The target is the acid stress chaperone HdeA from Bradyrhizobium.

Target sequence: MKLKTMLAAALCSIAAAANAAPRGTSIADAAQLHQEYTDVVIASEQCPGVTLDFKKWDGEVRKLGGPGVLKAFDVSEQGGAWRDKRYDEFKANPAKQCADAFETYGPKGMGLLQRK

Starting minibinder sequence: SDLDDYSLEELIEPVEYLIDIIRAQLKKGSSKAYRLAKALIRILIKVAAKALEKADEETREEILKAVEEVLEEYEEAVAA

Predicted complex (target, then binder):
């Protein structure tokens, strides 16, 4: 049995389960999660000595009914604009942006980022 | 983080969604989209490596093929 067939079946099952989840996900909550997802990934790339806690991050991705919400925002103009803005802000003031990201997402915040 | 707690079935889900969101960034086609795709690829490689440790021979081959395909897509997009 081919992995692509298994992956397609798993994606269909996961998407159906996520869509059937009892969470009331608003568009505002989904956009905020997508912004947090974007920030954390950028910080894990751009900030020295900072790494992603994948298990906690995966848990956050699943809170809004799974990855379908992230995919929808990734292809949207709104999600693209946020990504571009954040990269520009990290380029303009990396020390401030890394400190702010670690305060928000690190151990004293959401716990999605850790020091190496 | 410690991925050892995940079963193979639990690891396949993030392998799939990471590939999907990487592809979404590649479709956008900007340099910043490619930067984010590259960061996601690094995460994908860590998750996929753990899945390969747990997979049987057939599943391992399919995981490798899926990851290789998205890496090739990334390289082609960046080269263009």
């Amino acid at each position: 049995m081919k992995l692509k067939t298994m992956l397609a079946a798993a994606l269909c099952s996961i998407a159906a389960a996520a869509n059937a989840a009892p969470r009331g996900t608003s568009i505002a909550d989904a956009a905020q999660l997508h912004q947090e997802y974007t920030d954390v990934v950028i910080a894990s790339e751009q900030c020295p000595g900072v790494t992603l806690d994948f298990k906690k991050w995966d848990g956050e991705v699943r809170k809004l009914g799974g990855p379908g919400v992230l995919k929808a925002f990734d292809v949207s103009e709104q999600g693209g604009a946020w990504r571009d803005k954040r990269y520009d802000e990290f380029k303009a003031n990396p020390a401030k942006q890394c400190a702010d990201a670690f305060e928000t997402y690190g151990p004293k915040g959401m716990g999605l980022l850790q020091r190496k | 983080s410690d991925l050892d707690d995940y079963s193979l079935e639990e690891l396949i889900e993030p392998v799939e969604y990471l590939i999907d969101i990487i592809r979404a960034q590649l479709k956008k086609g900007s340099s910043k989209a490619y930067r984010l795709a590259k960061a996601l690829i690094r995460i994908l490689i860590k998750v996929a490596a753990k899945a390969l440790e747990k997979a049987d021979e057939e599943t391992r081959e399919e995981i490798l093929k899926a990851v290789e395909e998205v890496l090739e897509e990334y390289e082609e997009a960046v080269a263009a």

All structures and outcomes here are computed predictions, not measurements, and real binding may differ.

Problem: What do A33→W and E62→V do to the starting binder?

Solution: The pair is expected to hurt. In helix 2, A33 only grazes the target's R83, while tryptophan lies against its V75, G80 and R83. In helix 3, valine gives up E62's packing on target K2 and its hydrogen bond to the backbone of target L3. Binder D20 gains a salt bridge to target K71, but binder Q25 loses its hydrogen bond to R83. Either edit could be responsible, and neither is kept.

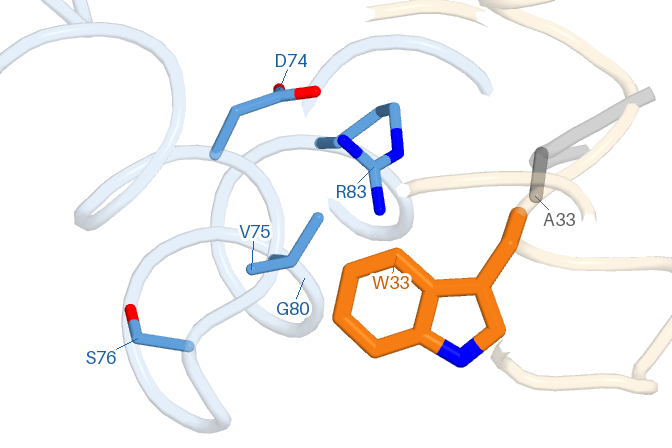
A33→W near target V75, G80 and R83, with the old side chain gray, the new one orange and target residues blue. Here and below, any dashes link polar atoms that lie close in one sampled model; the text counts only contacts that most of the models share.

Problem: How does a mutant with Y17→E and E62→A fare?

Solution: These edits are expected to hurt badly. Y17, in helix 1, rests against the target's W57, V61 and P67 and hydrogen-bonds to its D58. The mutant cannot be placed reliably on the target, so its contacts are unknown. Trading an aromatic ring for a negative charge near D58 is a plausible cause, though E62 changes too.

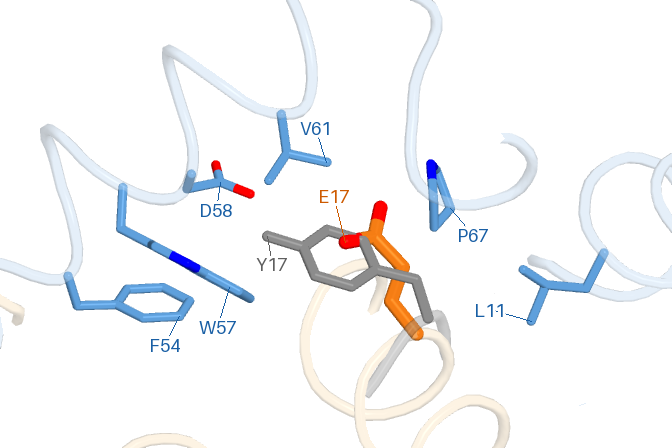
Y17→E with target W57, D58, V61 and P67.

Problem: What about I21→R, V47→M and T59→W together?

Solution: Expect them to hurt a great deal. Binder I21 normally touches target Y37 and K71, binder V47 touches target F54, and binder T59 has no steady partner. No dependable arrangement emerges for the mutant. Arginine may be unwelcome beside the positive K71, but the three effects cannot be separated.

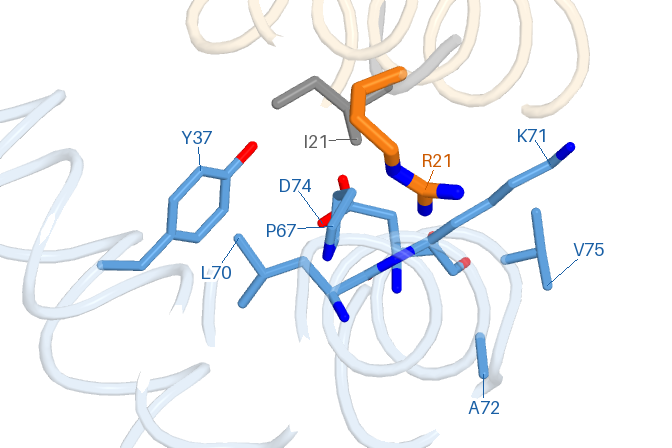
I21→R overlaid on the earlier design's pose, near target Y37, L70 and K71.

Problem: What happens with I21→V and K32→M?

Solution: This combination is expected to hurt. The shorter valine touches target L70 instead of Y37 and K71. Methionine preserves K32's packing against target D84 and Y87 but, being uncharged, loses the salt bridge to D88. Both losses may contribute.

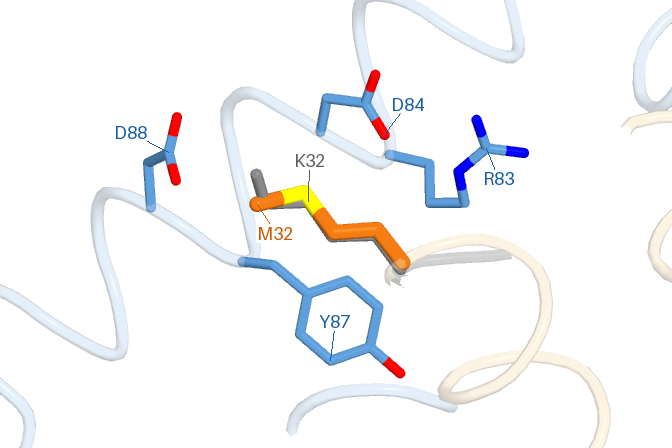
K32→M beside target D84, Y87 and D88.

Problem: Does E69→M, in helix 3, change the picture?

Solution: It is expected to make little difference. Neither glutamate nor methionine holds a steady contact with the target here, which probably explains why. The starting binder remains the best design so far.

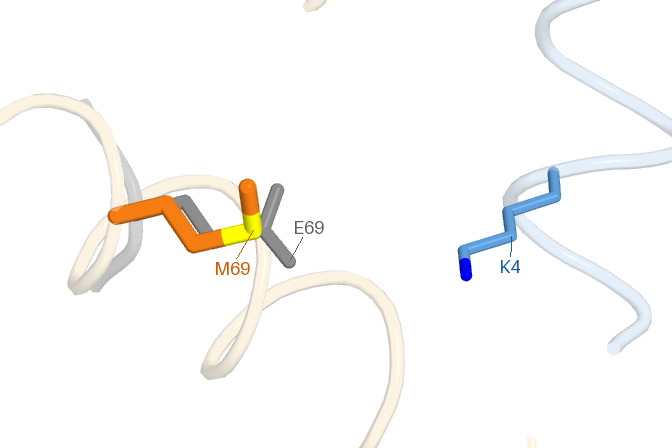
E69→M shown with target K4.

Problem: What does L36→I do in helix 2?

Solution: This single edit is expected to hurt severely. Leucine sits against the target's V41, R83 and Y87, and its backbone hydrogen-bonds to Y87. With isoleucine, the binder's position becomes uncertain. The two side chains have the same size, so shape is the likely issue: isoleucine branches right next to the backbone, which may suit neither the helix nor this site.

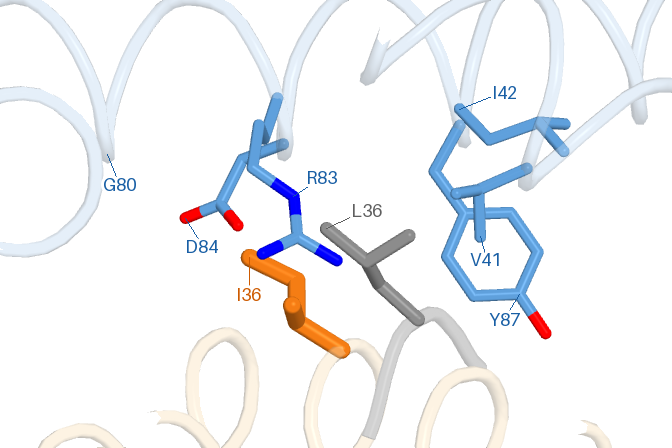
L36→I among target V41, I42, R83 and Y87.

Problem: How do I21→A, Q25→R and R35→E work out?

Solution: Together they are expected to hurt. Alanine only brushes target Y37 and D74, losing I21's packing. Q25 hydrogen-bonds to target D74 and R83, whereas arginine forms a salt bridge with D74 but brings its positive charge close to R83. Binder position 35 touches target Y87 either way. Lost packing and charge repulsion may outweigh the gains, especially as binder L36 also loses contact with target V41.

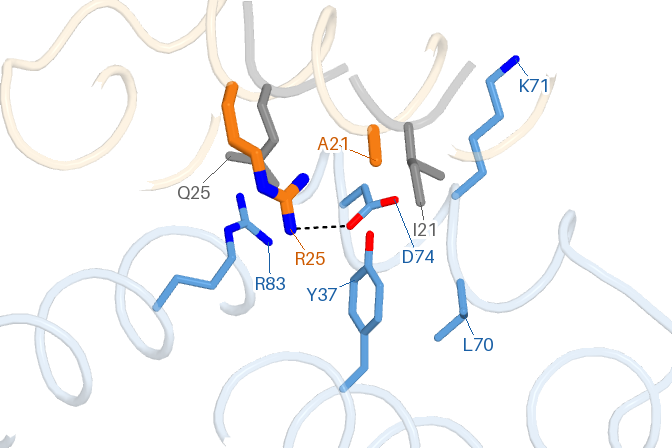
Q25→R and I21→A with target Y37, K71, D74 and R83.

Problem: What does L36→F do?

Solution: It is expected to help. Phenylalanine retains leucine's contacts with target V41, R83 and Y87, including the backbone hydrogen bond, and also reaches Y37, T38 and I42. The broad ring appears to fill this largely hydrophobic site more completely. Elsewhere, binder K46 gains a hydrogen bond to target T51, and binder Q25 loses one to target D74. This mutant becomes the best design so far.

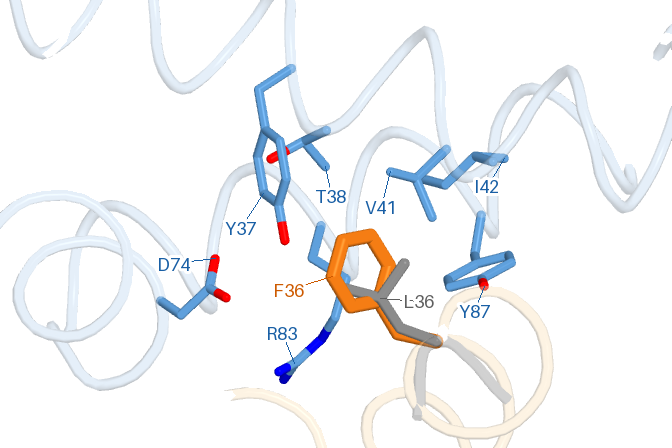
L36→F among target Y37, T38, V41, I42, R83 and Y87.

Problem: With F36 in place, what comes of Y17→F, L18→K and D20→Q?

Solution: The trio is expected to hurt greatly, and the complex has no trustworthy arrangement. Phenylalanine lacks the hydroxyl that Y17 offers target D58. Lysine puts a charge where L18 meets target W57, and glutamine cannot reproduce D20's salt bridge to target K71. Any of these could matter.

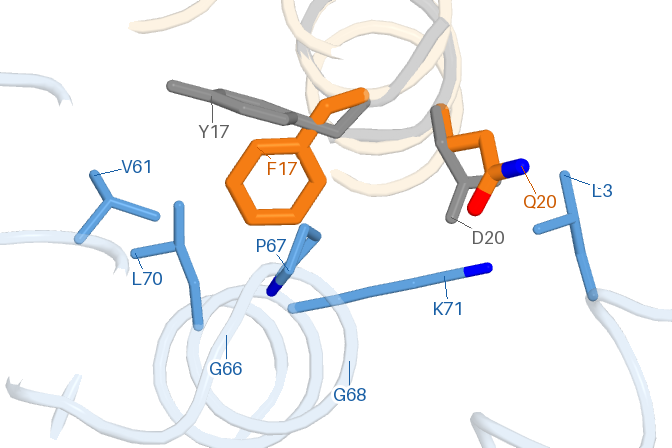
Y17→F and D20→Q overlaid on the earlier design's pose, near target V61, P67 and K71.

Problem: How does the binder respond to A33→E?

Solution: The edit is expected to hurt. Alanine hardly reaches target R83, while glutamate forms a salt bridge with it but also lands near the target's negative D84. That repulsion may cost more than the new pairing returns.

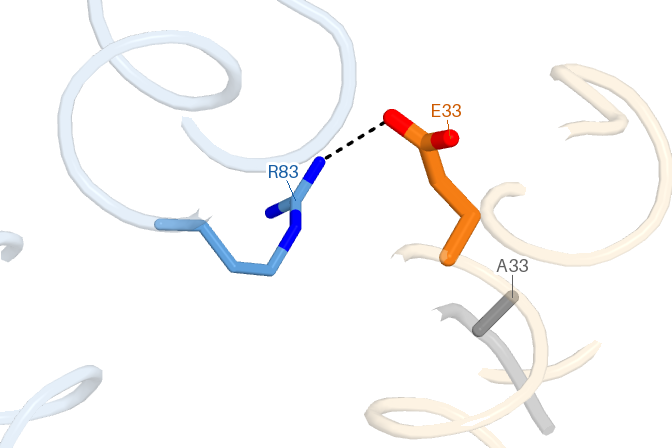
A33→E beside target R83.

Problem: What if Y17→I is paired with V47→Y?

Solution: This pairing is expected to hurt substantially. Isoleucine keeps only the contact with target P67, losing W57, V61 and D58. The new tyrosine touches target F54 and W57 and hydrogen-bonds to D58, while binder Y6 and P14 both come away from F54. Reaching W57 and D58 from helix 2 apparently does not replace the original arrangement.

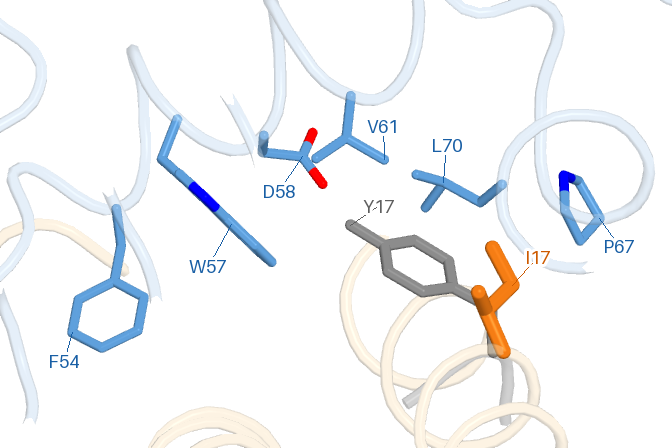
Y17→I with target W57, D58, V61 and P67.

Problem: Where do L3→N and F36→I lead?

Solution: They are expected to hurt sharply. Binder L3, in the opening loop, normally leans on target F54, and asparagine makes that position polar. Isoleucine removes the ring lying between target Y37, I42 and Y87. The mutant cannot be positioned with confidence, echoing the earlier isoleucine at 36, although L3→N may share the blame.

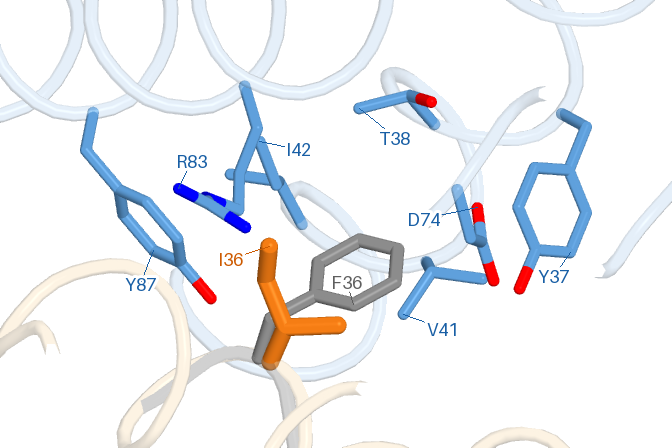
F36→I overlaid on the earlier design's pose, among target Y37, V41, I42 and Y87.

Problem: What is the effect of Y17→R alone?

Solution: Arginine here is expected to hurt. It forms a salt bridge with target D58 and touches V61 and L70, but gives up tyrosine's packing on W57 and P67 and approaches the target's positive R62. A charge pair seems a poor exchange for the ring.

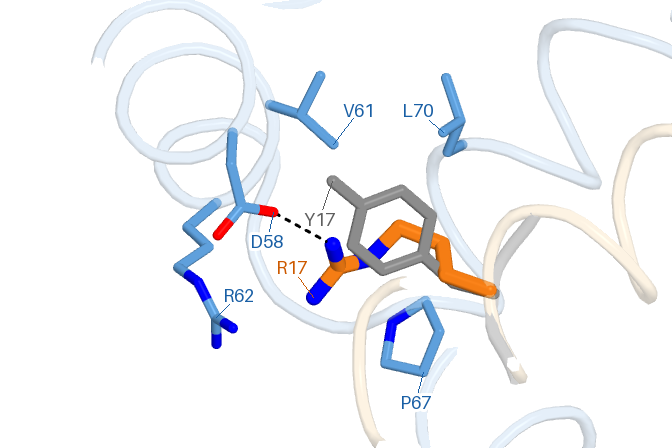
Y17→R near target D58, V61, R62 and L70, with the old binder overlaid on the new pose.

Problem: How about D20→E?

Solution: The expected effect is about neutral. Aspartate's salt bridge to target K71 fades to glancing contacts with K71 and M6. Meanwhile, binder R35 gains a salt bridge to target E45 and a hydrogen bond to Q46, perhaps compensating. The best design so far still carries only L36→F.

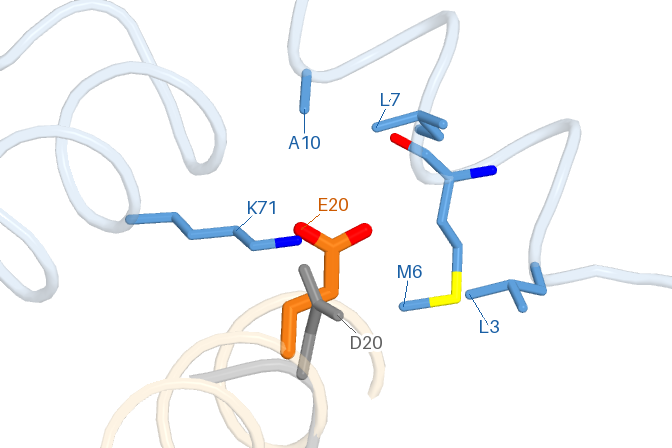
D20→E with target M6 and K71.

Problem: What do P14→K and R35→S do together?

Solution: The two edits are expected to help. In helix 1, lysine keeps proline's contact with target F54 and adds packing and a salt bridge with D58. Serine gives up R35's packing on target E45 but stays against Y87, with a backbone hydrogen bond to it. These gains may offset the lost salt bridge between binder E13 and target R62. Neither edit can claim the credit alone, and both are carried forward.

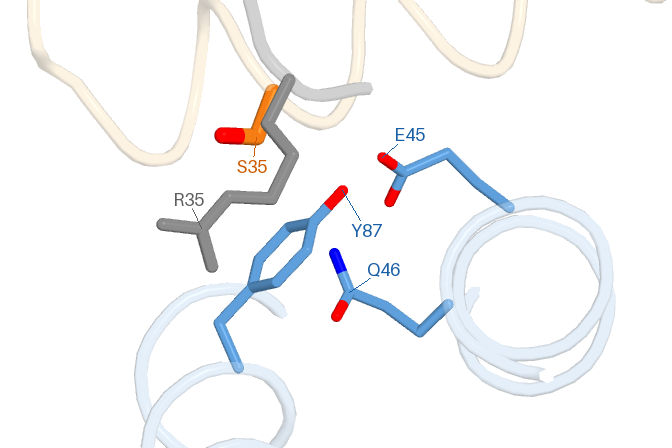
R35→S near target E45, Q46 and Y87.

Problem: What follows from adding I21→L, K38→R and K46→R?

Solution: This set is expected to help. Leucine touches target L70 and K71 just as isoleucine does, so its contacts explain little. K38 scarcely reaches target E45, whereas arginine forms a salt bridge with it. At binder position 46, the hydrogen bond moves from target T51 to the backbone of L52. Arginine's longer reach may be useful, though no edit is tested separately. All three join the best design so far.

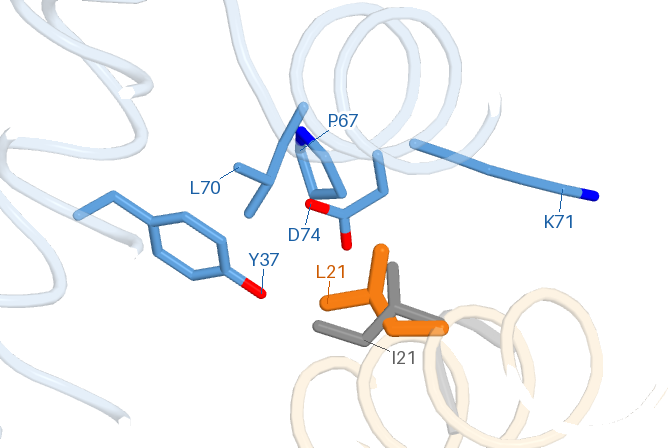
I21→L beside target Y37, L70 and K71.

Problem: What does I43→P do in helix 2?

Solution: Proline is expected to hurt. Isoleucine nestles against target V41, L52 and F54, while proline only skims F54. Besides losing that packing, proline lacks the backbone hydrogen that a helix uses for bonding and may distort it. The edit is dropped.

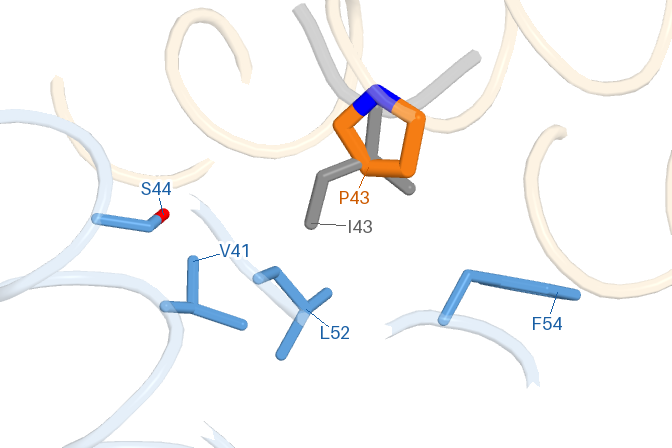
I43→P with target V41, L52 and F54.

The best design overall combines P14→K, I21→L, R35→S, L36→F, K38→R and K46→R. It is predicted to be far better than the starting binder, with a confidently modelled interface.

Final sequence: SDLDDYSLEELIEKVEYLIDLIRAQLKKGSSKAYSFARALIRILIRVAAKALEKADEETREEILKAVEEVLEEYEEAVAA

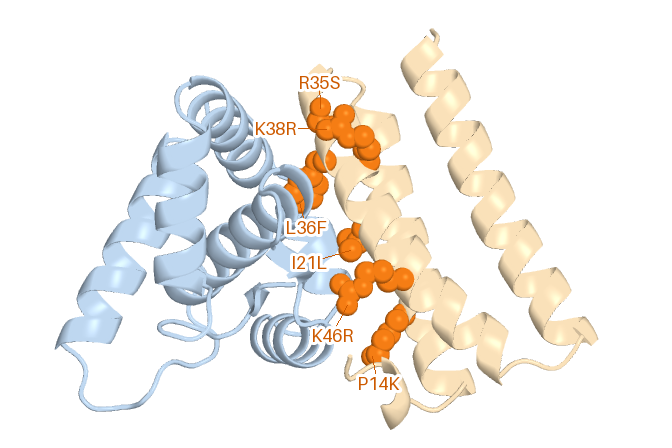
The whole final complex, with the target pale blue, the binder pale orange and side chains that differ from the start as orange spheres.

The predictions favor a binder built around two aromatic residues. Position 36 does best with phenylalanine, spread across target Y37, T38, V41, I42, R83 and Y87. Position 17 favors tyrosine, which combines packing on target W57 and P67 with a hydrogen bond to D58. Hydrophobic side chains support them: binder I43 covers target V41, L52 and F54, binder L3 and V47 also meet F54, and binder L21 lies against target L70 and K71.

Around this core, the favored design matches charges, pairing binder D5, K14, D20, K32 and R38 with target K55, D58, K71, D88 and E45, respectively. Binder Q25, S35 and R46 add hydrogen bonds. The value of each is less certain, since most are either unchanged or edited in groups, and D20's salt bridge can be lost with little predicted effect.

The predictions disfavor isoleucine at binder position 36, proline at 43 and every tested mutant that replaces Y17. Smaller or charged residues at 21 also look unpromising, though they appear only alongside other edits. A new salt bridge deserves caution when it brings a like charge close, as binder R17, R25 and E33 each do in mutants predicted to be worse.